Designing an antibody against the iron donor protein CyaY

The binder covers an acidic patch on bacterial CyaY, running from the end of a helix through a loop and onto neighboring strands. It is an antibody Fv, with heavy and light chains each numbered sequentially. All structures and binding outcomes here come from computation, not measurement.

Target sequence: MDDAEFDHVARDELRNLEDAFEGIDPDEVEVSTSDGVLRLDLRDGTRIVINSHRAARQIWMAAVASAWHFDPAGEGVWRAPKTGEELRPTLQRLLQERIGLALSL

Starting binder, the first lead: VH: QVQLVQSGAEVKKPGSSVKVSCKASGYTFTSARIHWVRQAPGQGLEWMGVINPIFGSADYNQRFKGRVTITADESTSTAYMELSSLRSEDTAVYYCARRDAEIKAFAYWGQGTLVTVSS VL: DIVMTQTPLSLSVTPGQPASISCRSSRSVVSTDGTYLLHWYLQKPGQSPQLLIYKGSNRAIGVPDRFSGSGSGTDFTLKISRVEAEDVGVYYCSQILRSPRTFGQGTKLEIK

Predicted structure:
């Protein structure tokens, strides 16, 4: 996957994730995007940061003391190579665990 | 009991700044955001912005971006709204308000602070 | 911005008669969990706004049952079944789902 192709699929995923919070009460999750970084500020004080890393061909997500590195796995799926964890289900789990928010991604 | 107590009325000249305080009590200050709403004489309510005390981050009505700064001081449980480059149309009562977490509405309002801008 | 449009902007009502205030939003004010983030406030003369109806239809604590709220999606209504002298003031609808949070223009209720 070359730089242009990676940038396209990664940007699309970050945009899709941002759009998925449309209609969520901002007091539960405050969503912001700056310099290609998606930030989710949860009401319990948890900050989730999601961005792309071109050199690694990955999307990275960080929350509290945890970090995930996801490879593109086709068909809009992003998967951590070691654990098999997927970006969207992992984010859904974090939201449910931290603030009890049931969001379908 | 949740209380929001604001600073007293102010008279300001055009081009100056005003800083209104909102002291919160009766709850854990960082557990809720503080919003600012103003009302010009004879006019409706206008939302100005909000501060999240946990992150120190604020979100502003675009109409005021560049002139308004909202901050919070956790050590004193106080939020501040500063409006710069004042004009006569900034004459208004300025309110702070807090949502109730379960009701999700502004259940708690400060008493309001009249700011008069005149030469 | 979500524009909140109230009608009418002014009401003059004989005591004991009903009153109805409409609020229309330019976009849906329903969150993804189905919660209506649409609220009604009353500002009595010389006072701060006070919460009247929350989440479209729920009365705040201490609000008499002659007040009721209804609606869905983008169209909401506040009704007072029998207006009393203490109901004088300005009524505002508001939405808090999207930034900036916005209020309707207000509806001034007066007694004839």
């Amino acid at each position: 996957m070359d730089d242009a192709e990676f940038d396209h699929v990664a940007r699309d995923e970050l945009r899709n994730l941002e759009d998925a919070f449309e209609g969520i009460d901002p007091d539960e999750v405050e969503v912001s995007t700056s310099d290609g970084v998606l930030r989710l500020d949860l009401r319990d004080g948890t900050r989730i940061v999601i961005n792309s890393h071109r050199a690694a061909r990955q999307i990275w997500m960080a929350a509290v003391a945890s970090a995930w590195h996801f490879d593109p796995a086709g068909e809009g799926v992003w998967r951590a190579p070691k654990t098999g964890e997927e970006l969207r289900p992992t984010l859904q789990r974090l939201l449910q665990e931290r603030i009890g928010l049931a969001l379908s991604l | 009991q949740v209380q929001l107590v604001q600073s007293g009325a102010e008279v300001k000249k055009p081009g100056s700044s005003v800083k209104v305080s909102c002291k919160a009590s009766g709850y854990t200050f960082t557990s809720a955001r503080i919003h600012w709403v103003r009302q010009a004489p004879g006019q409706g309510l206008e939302w100005m912005g909000v501060i999240n005390p946990i992150f120190g981050s604020a979100d502003y009505n675009q109409r005021f971006k560049g002139r308004v700064t909202i901050t919070a001081d956790e050590s004193t449980s106080t939020a501040y709204m500063e409006l710069s480059s004042l004009r006569s149309e900034d004459t208004a009562v300025y309110y702070c308000a807090r949502r109730d977490a379960e009701i999700k509405a502004f259940a708690y309002w400060g008493q309001g602070t009249l700011v008069t801008v005149s030469s | 911005d979500i524009v909140m449009t109230q009608t009418p902007l002014s009401l003059s009502v004989t005591p004991g008669q009903p009153a109805s205030i409409s609020c229309r939003s330019s976009r849906s004010v329903v969150s993804t969990d189905g919660t209506y983030l649409l609220h009604w406030y009353l500002q009595k003369p010389g006072q701060s706004p006070q919460l009247l109806i929350y989440k479209g239809s729920n009365r705040a604590i201490g609000v008499p049952d002659r007040f009721s709220g209804s609606g869905s999606g983008t169209d909401f209504t506040l009704k007072i079944s029998r207006v009393e002298a203490e109901d004088v003031g300005v009524y505002y609808c508001s939405q808090i789902l999207r930034s900036p949070r916005t209020f309707g223009q207000g509806t001034k209720l007066e007694i004839k």

Q: Are light S31->P and light R98->D together expected to increase affinity?

A: No, a decrease is expected. In the starting design, light S31 grazes target G23, while light R98, in CDR-L3, forms a salt bridge with target E22. The variant cannot be placed reliably. Aspartate may repel E22, but the two substitutions are not separated here. Neither is kept.

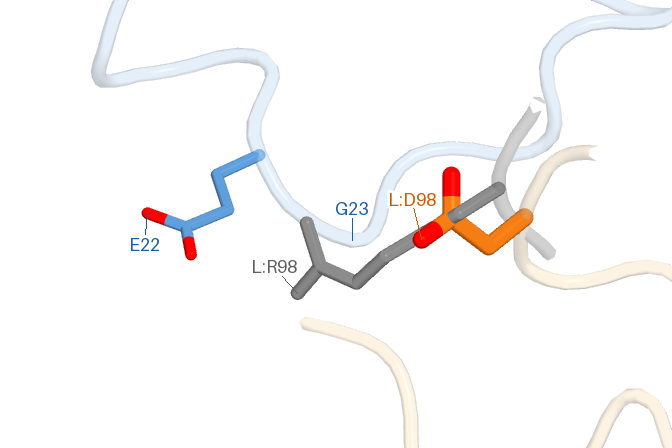
Light R98->D near target E22 and G23, with the old side chain gray, the new one orange and the target residues blue. In every panel, a dashed line is a polar contact in that particular model; the description keeps to bonds found in a majority of the models.

Q: What impact do light R27->K and light L37->R have on binding strength?

A: Predicted strength increases greatly, and this design becomes the current lead. Both positions lie in CDR-L1. Lysine preserves the salt bridge to target E22, and arginine forms one with target D25, where leucine only rested. The new charge pair is a plausible cause, although neither substitution is tested alone. The binder also shifts: heavy A58 and D59 gain contacts with target R39 and E30, heavy I54 leaves target G45, and heavy F55 trades target D41 and R47 for D44.

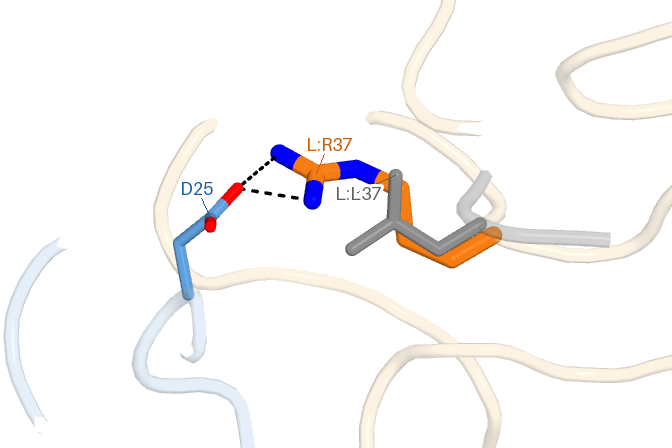
Light L37->R beside target D25, with the old binder laid onto the new pose.

Q: Is binding increased, decreased or unchanged by heavy S57->G?

A: Greatly decreased, by prediction, so serine stays. This CDR-H2 residue only brushes target D41 and R47, and glycine still brushes R47. Such faint contacts do not explain the loss; glycine may loosen the loop.

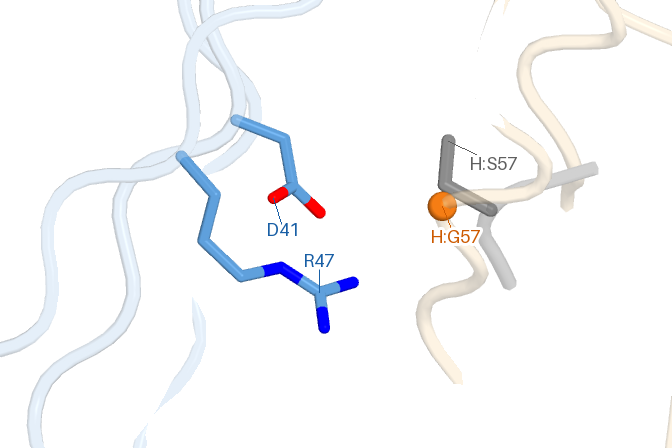
Heavy S57->G near target D41 and R47.

Q: Suppose light R98->L is introduced. What happens to binding?

A: Predicted binding falls sharply, and arginine is retained. It both lies against target E22 and pairs with its charge, whereas the leucine design finds no dependable pose. Since leucine is neutral, losing the positive charge appears harmful even without added repulsion.

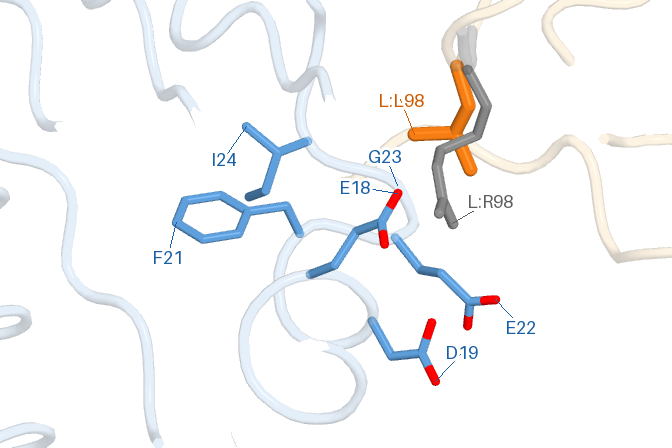
Light R98->L laid onto the earlier pose, near target F21, E22 and G23.

Q: If heavy F55->G were the only difference from the current lead, would binding remain the same?

A: No, it is predicted to increase, and the substitution is carried forward. The CDR-H2 phenylalanine rests on target D44 and G45, while glycine makes no lasting contact. Elsewhere, heavy R33 gains a salt bridge and a backbone hydrogen bond with target D41, and heavy V50 meets target E30. Heavy A58 and D59 lose their links to target R39, and heavy D59 its bond to target S32. Removing the ring may let the heavy chain settle more favorably.

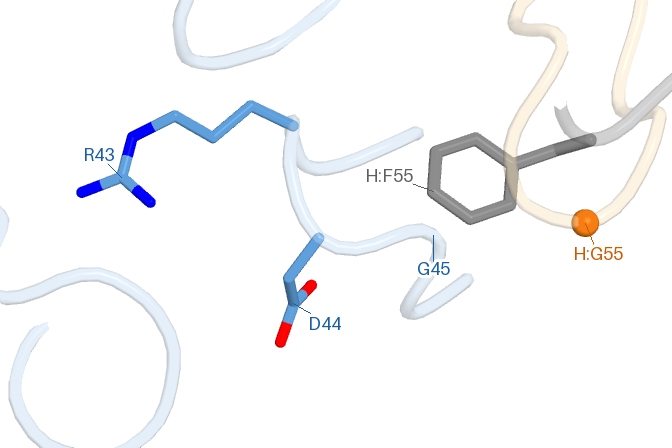
Heavy F55->G near target R43, D44 and G45.

Q: Is light L97->F expected to increase affinity?

A: Yes, an increase is expected, making this the current lead. In CDR-L3, leucine contacts only target G23, but phenylalanine extends across G23, I24, D25 and P26. A broad, flat ring suits exposed backbone and proline. That seems to outweigh the loss of light S31's hydrogen bond to target G23 and light T32's contact with target I24.

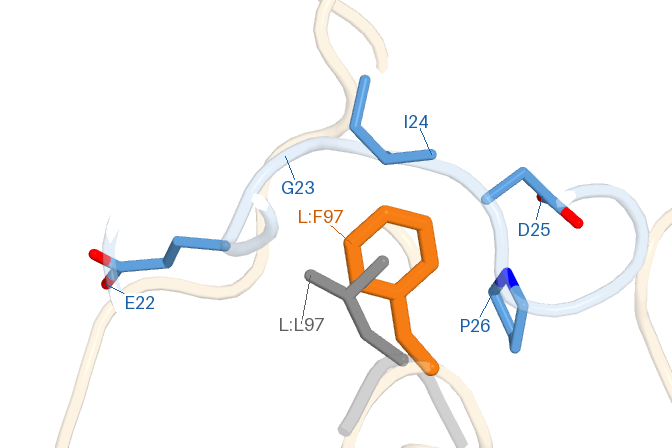
Light L97->F along target E22 through P26.

Q: How does heavy R33->T affect binding strength?

A: Computed strength drops steeply, so the current lead stands. From CDR-H1, arginine hydrogen-bonds to the backbone of target P26, D27 and D41 and forms a salt bridge with D41. The threonine design has no reliable placement. A short, neutral side chain probably cannot span these partners.

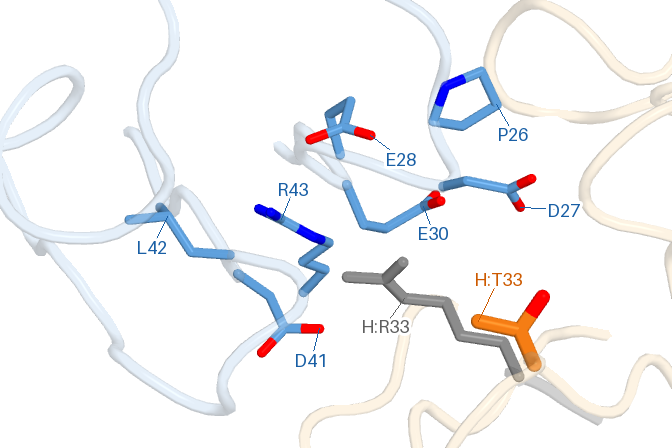
Heavy R33->T laid onto the earlier pose, near target P26, D27 and D41.

Q: Does heavy V50->M leave binding increased, decreased or unchanged?

A: Strongly decreased in the model, and valine stays. Both residues touch target E30 from CDR-H2. With methionine, however, heavy R99 loses target P26, light K27 its salt bridge to target E22, and light F97 its contact with target D25. The longer side chain may nudge the wider interface out of register.

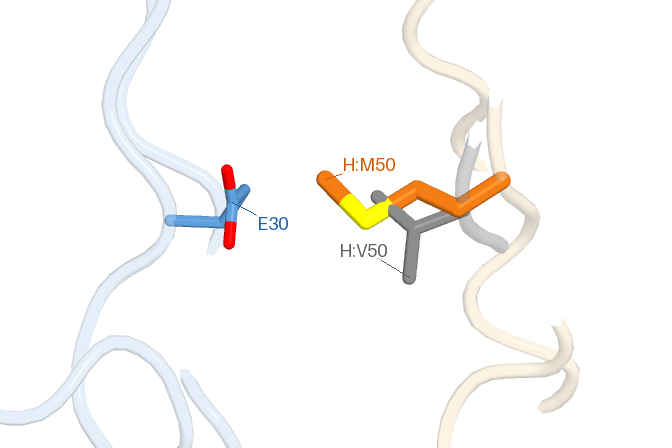
Heavy V50->M beside target E30.

Q: What happens to binding if heavy R33->N and heavy I54->K are introduced together?

A: Binding is predicted to weaken greatly, and both are discarded. In the current lead, heavy R33 ties together target P26, D27 and D41, while heavy I54 sits against target D44 and G45. The variant's pose is uncertain. Losing arginine could suffice, as the threonine design suggests, so the effect of lysine remains unknown.

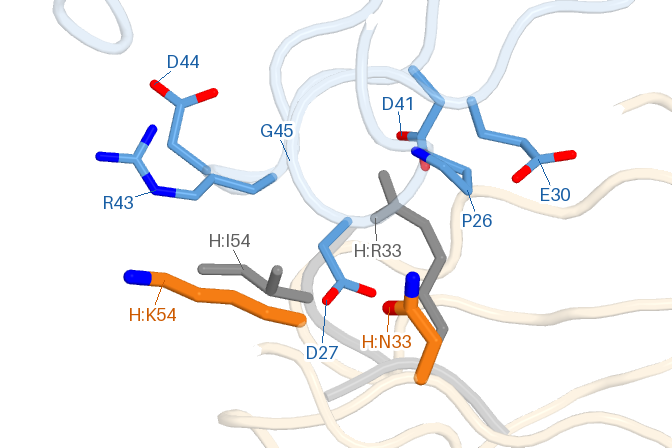
Heavy R33->N and I54->K laid onto the earlier pose, near target D27, D41, D44 and G45.

Q: With light F97->G as the only change, would binding stay the same?

A: No, it is expected to decrease, so phenylalanine remains. Coverage of target G23 through P26 shrinks to a glancing touch on P26. Light S31, T32 and R37 gain hydrogen bonds to the target backbone, but light R37 loses its salt bridge with target D25. The new bonds apparently cannot replace the ring and the charge pair.

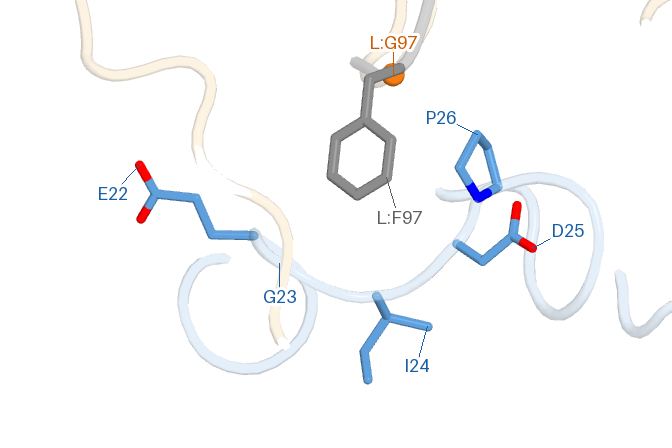
Light F97->G along target E22 through P26.

Q: Should heavy G55->R be expected to raise affinity?

A: No, lower affinity is expected, and glycine is kept. Glycine has no stable contact, and arginine merely skims target G45, forming no salt bridge. Heavy S57 loses contact with target D41, while heavy D59 regains a hydrogen bond to target S32 but approaches the like charge of D41. As with phenylalanine, bulk here may disturb how the loop sits.

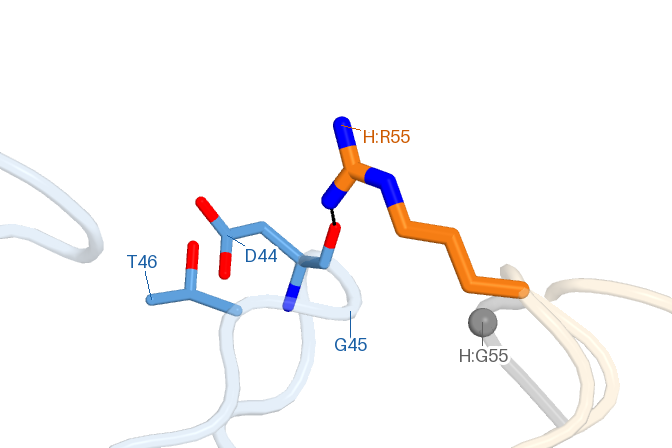
Heavy G55->R near target D44, G45 and T46.

Q: What is the impact of heavy V50->I on binding strength?

A: Predicted strength is about the same, and the current lead keeps valine. Isoleucine contacts target E30 just as valine does. Both branch close to the backbone, which may explain why isoleucine fits where the longer, unbranched methionine does not.

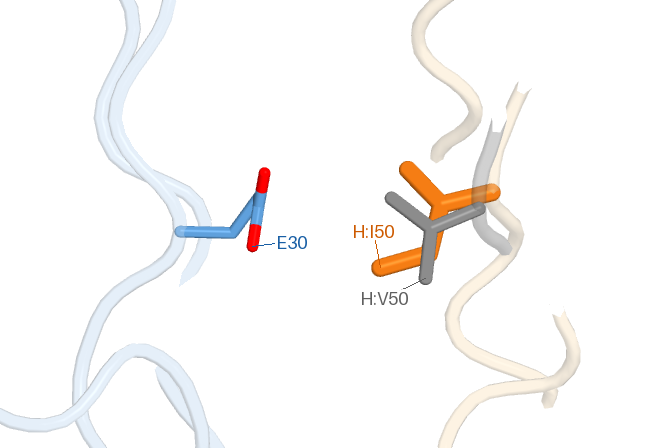
Heavy V50->I beside target E30.

Q: Would you class binding after light S31->T as increased, decreased or unchanged?

A: Decreased, according to the prediction, so serine stays. Its faint contact with target G23 disappears, and light F97 exchanges target D25 for E22. The added methyl group may shift how the light chain meets this loop, though the contacts offer only a weak explanation.

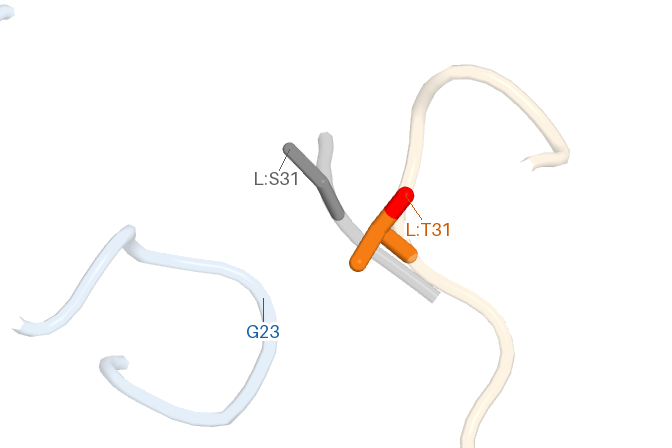
Light S31->T near target G23.

Q: Say light F97->Y is introduced. What happens to binding?

A: Modelled binding decreases, and tyrosine is not adopted. It hydrogen-bonds to the backbone of target E22 and lies against E22 and P26, but gives up phenylalanine's contacts with G23, I24 and D25. Light T32 also loses its backbone bond to target G23. Satisfying the hydroxyl may draw the ring away from its better position.

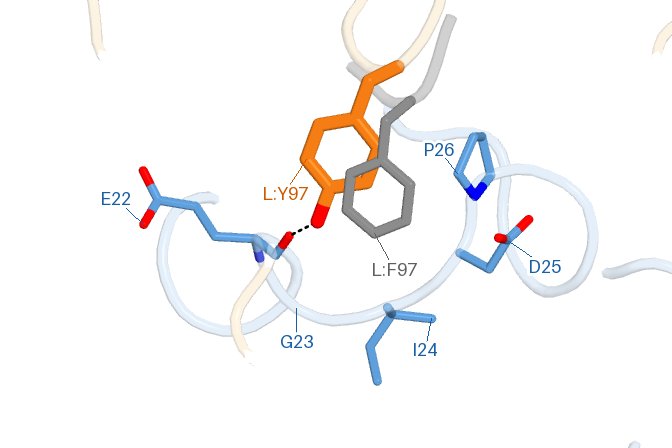
Light F97->Y along target E22 through P26.

Q: If a design differed from the current lead only by heavy I54->W, would binding hold steady?

A: No, a decrease is predicted, so isoleucine remains in CDR-H2. Tryptophan keeps the contacts with target D44 and G45 and adds a hydrogen bond to the D44 backbone. The contacts do not account for this result.

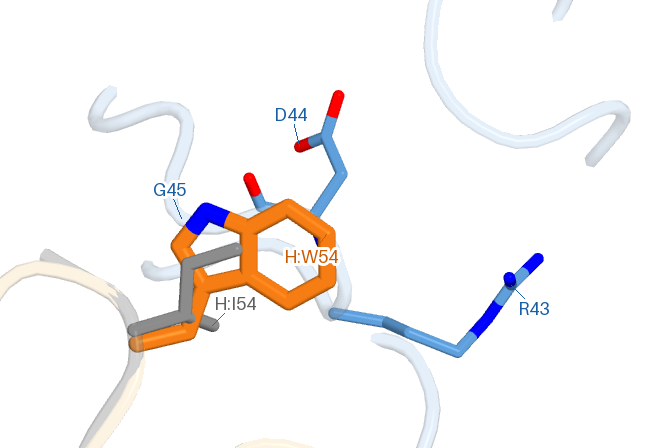
Heavy I54->W near target R43, D44 and G45.

Q: Are heavy N52->K and heavy K104->Y together expected to increase affinity?

A: No, a large decrease is expected, and neither is kept. Heavy N52, in CDR-H2, hydrogen-bonds to target D41 and the backbone of L42. Heavy K104, in CDR-H3, forms salt bridges with target D25 and D27. The variant yields no trustworthy pose. Losing either the compact polar group or the charge pairing could be responsible.

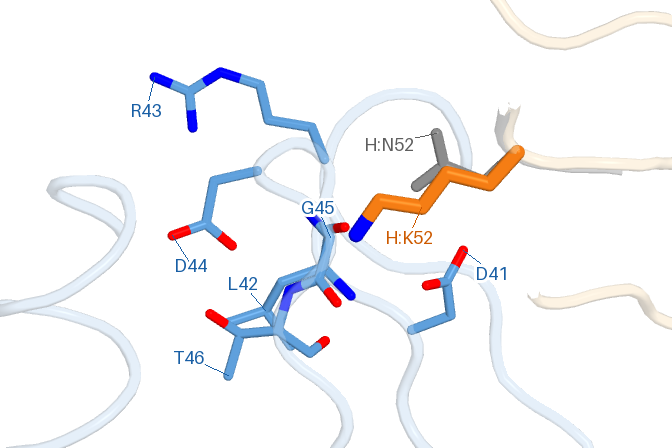
Heavy N52->K laid onto the earlier pose, near target D41 and L42.

Q: What does light R101->I do to binding strength?

A: Predicted strength falls greatly, and arginine stays. This CDR-L3 residue forms a salt bridge with target E30, and the isoleucine design cannot be positioned with confidence. A shorter, nonpolar side chain probably leaves that carboxylate without a charged partner.

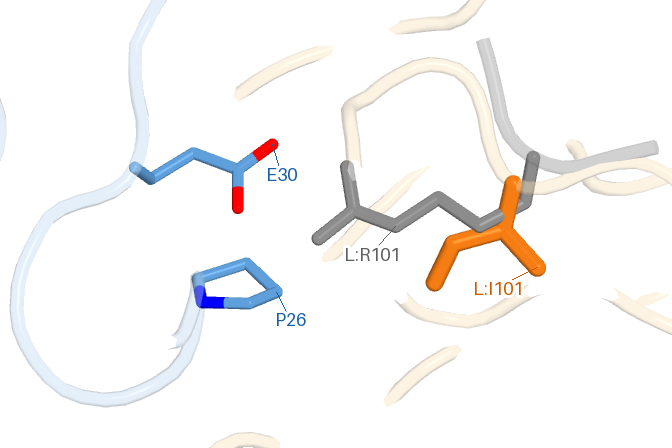
Light R101->I near target P26 and E30.

The best design overall carries heavy F55->G with light R27->K, L37->R and L97->F. It is predicted to bind far better than the start, with a confidently modelled interface.

Final binder: VH: QVQLVQSGAEVKKPGSSVKVSCKASGYTFTSARIHWVRQAPGQGLEWMGVINPIGGSADYNQRFKGRVTITADESTSTAYMELSSLRSEDTAVYYCARRDAEIKAFAYWGQGTLVTVSS VL: DIVMTQTPLSLSVTPGQPASISCRSSKSVVSTDGTYRLHWYLQKPGQSPQLLIYKGSNRAIGVPDRFSGSGSGTDFTLKISRVEAEDVGVYYCSQIFRSPRTFGQGTKLEIK

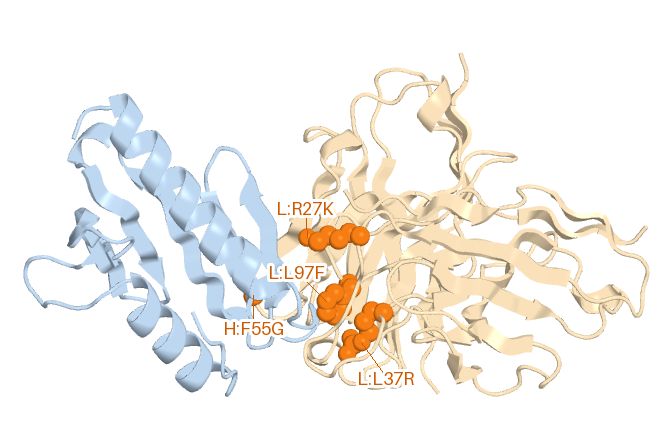
The whole final complex, with the target pale blue, the binder pale orange and side chains that differ from the start as orange spheres.

The predictions favor positive side chains that reach specific acids on CyaY. Heavy R33 pairs with target D41 and bonds to nearby backbone, light R98 pairs with target E22, and light R101 with target E30. Each single replacement tried at these positions is very costly. Light K27 and R37 and heavy R99 and K104 add salt bridges across target E22, D25 and D27, though their individual contributions are untested.

Around these charges, the predictions favor phenylalanine at light 97 to cover target G23 through P26, valine or isoleucine at heavy 50, isoleucine over tryptophan at heavy 54, glycine at heavy 55, and serine at heavy 57 and light 31. They argue against removing paired charges, placing methionine at heavy 50 or bulk at heavy 55, and trading the ring's broad contact at light 97 for a hydrogen bond.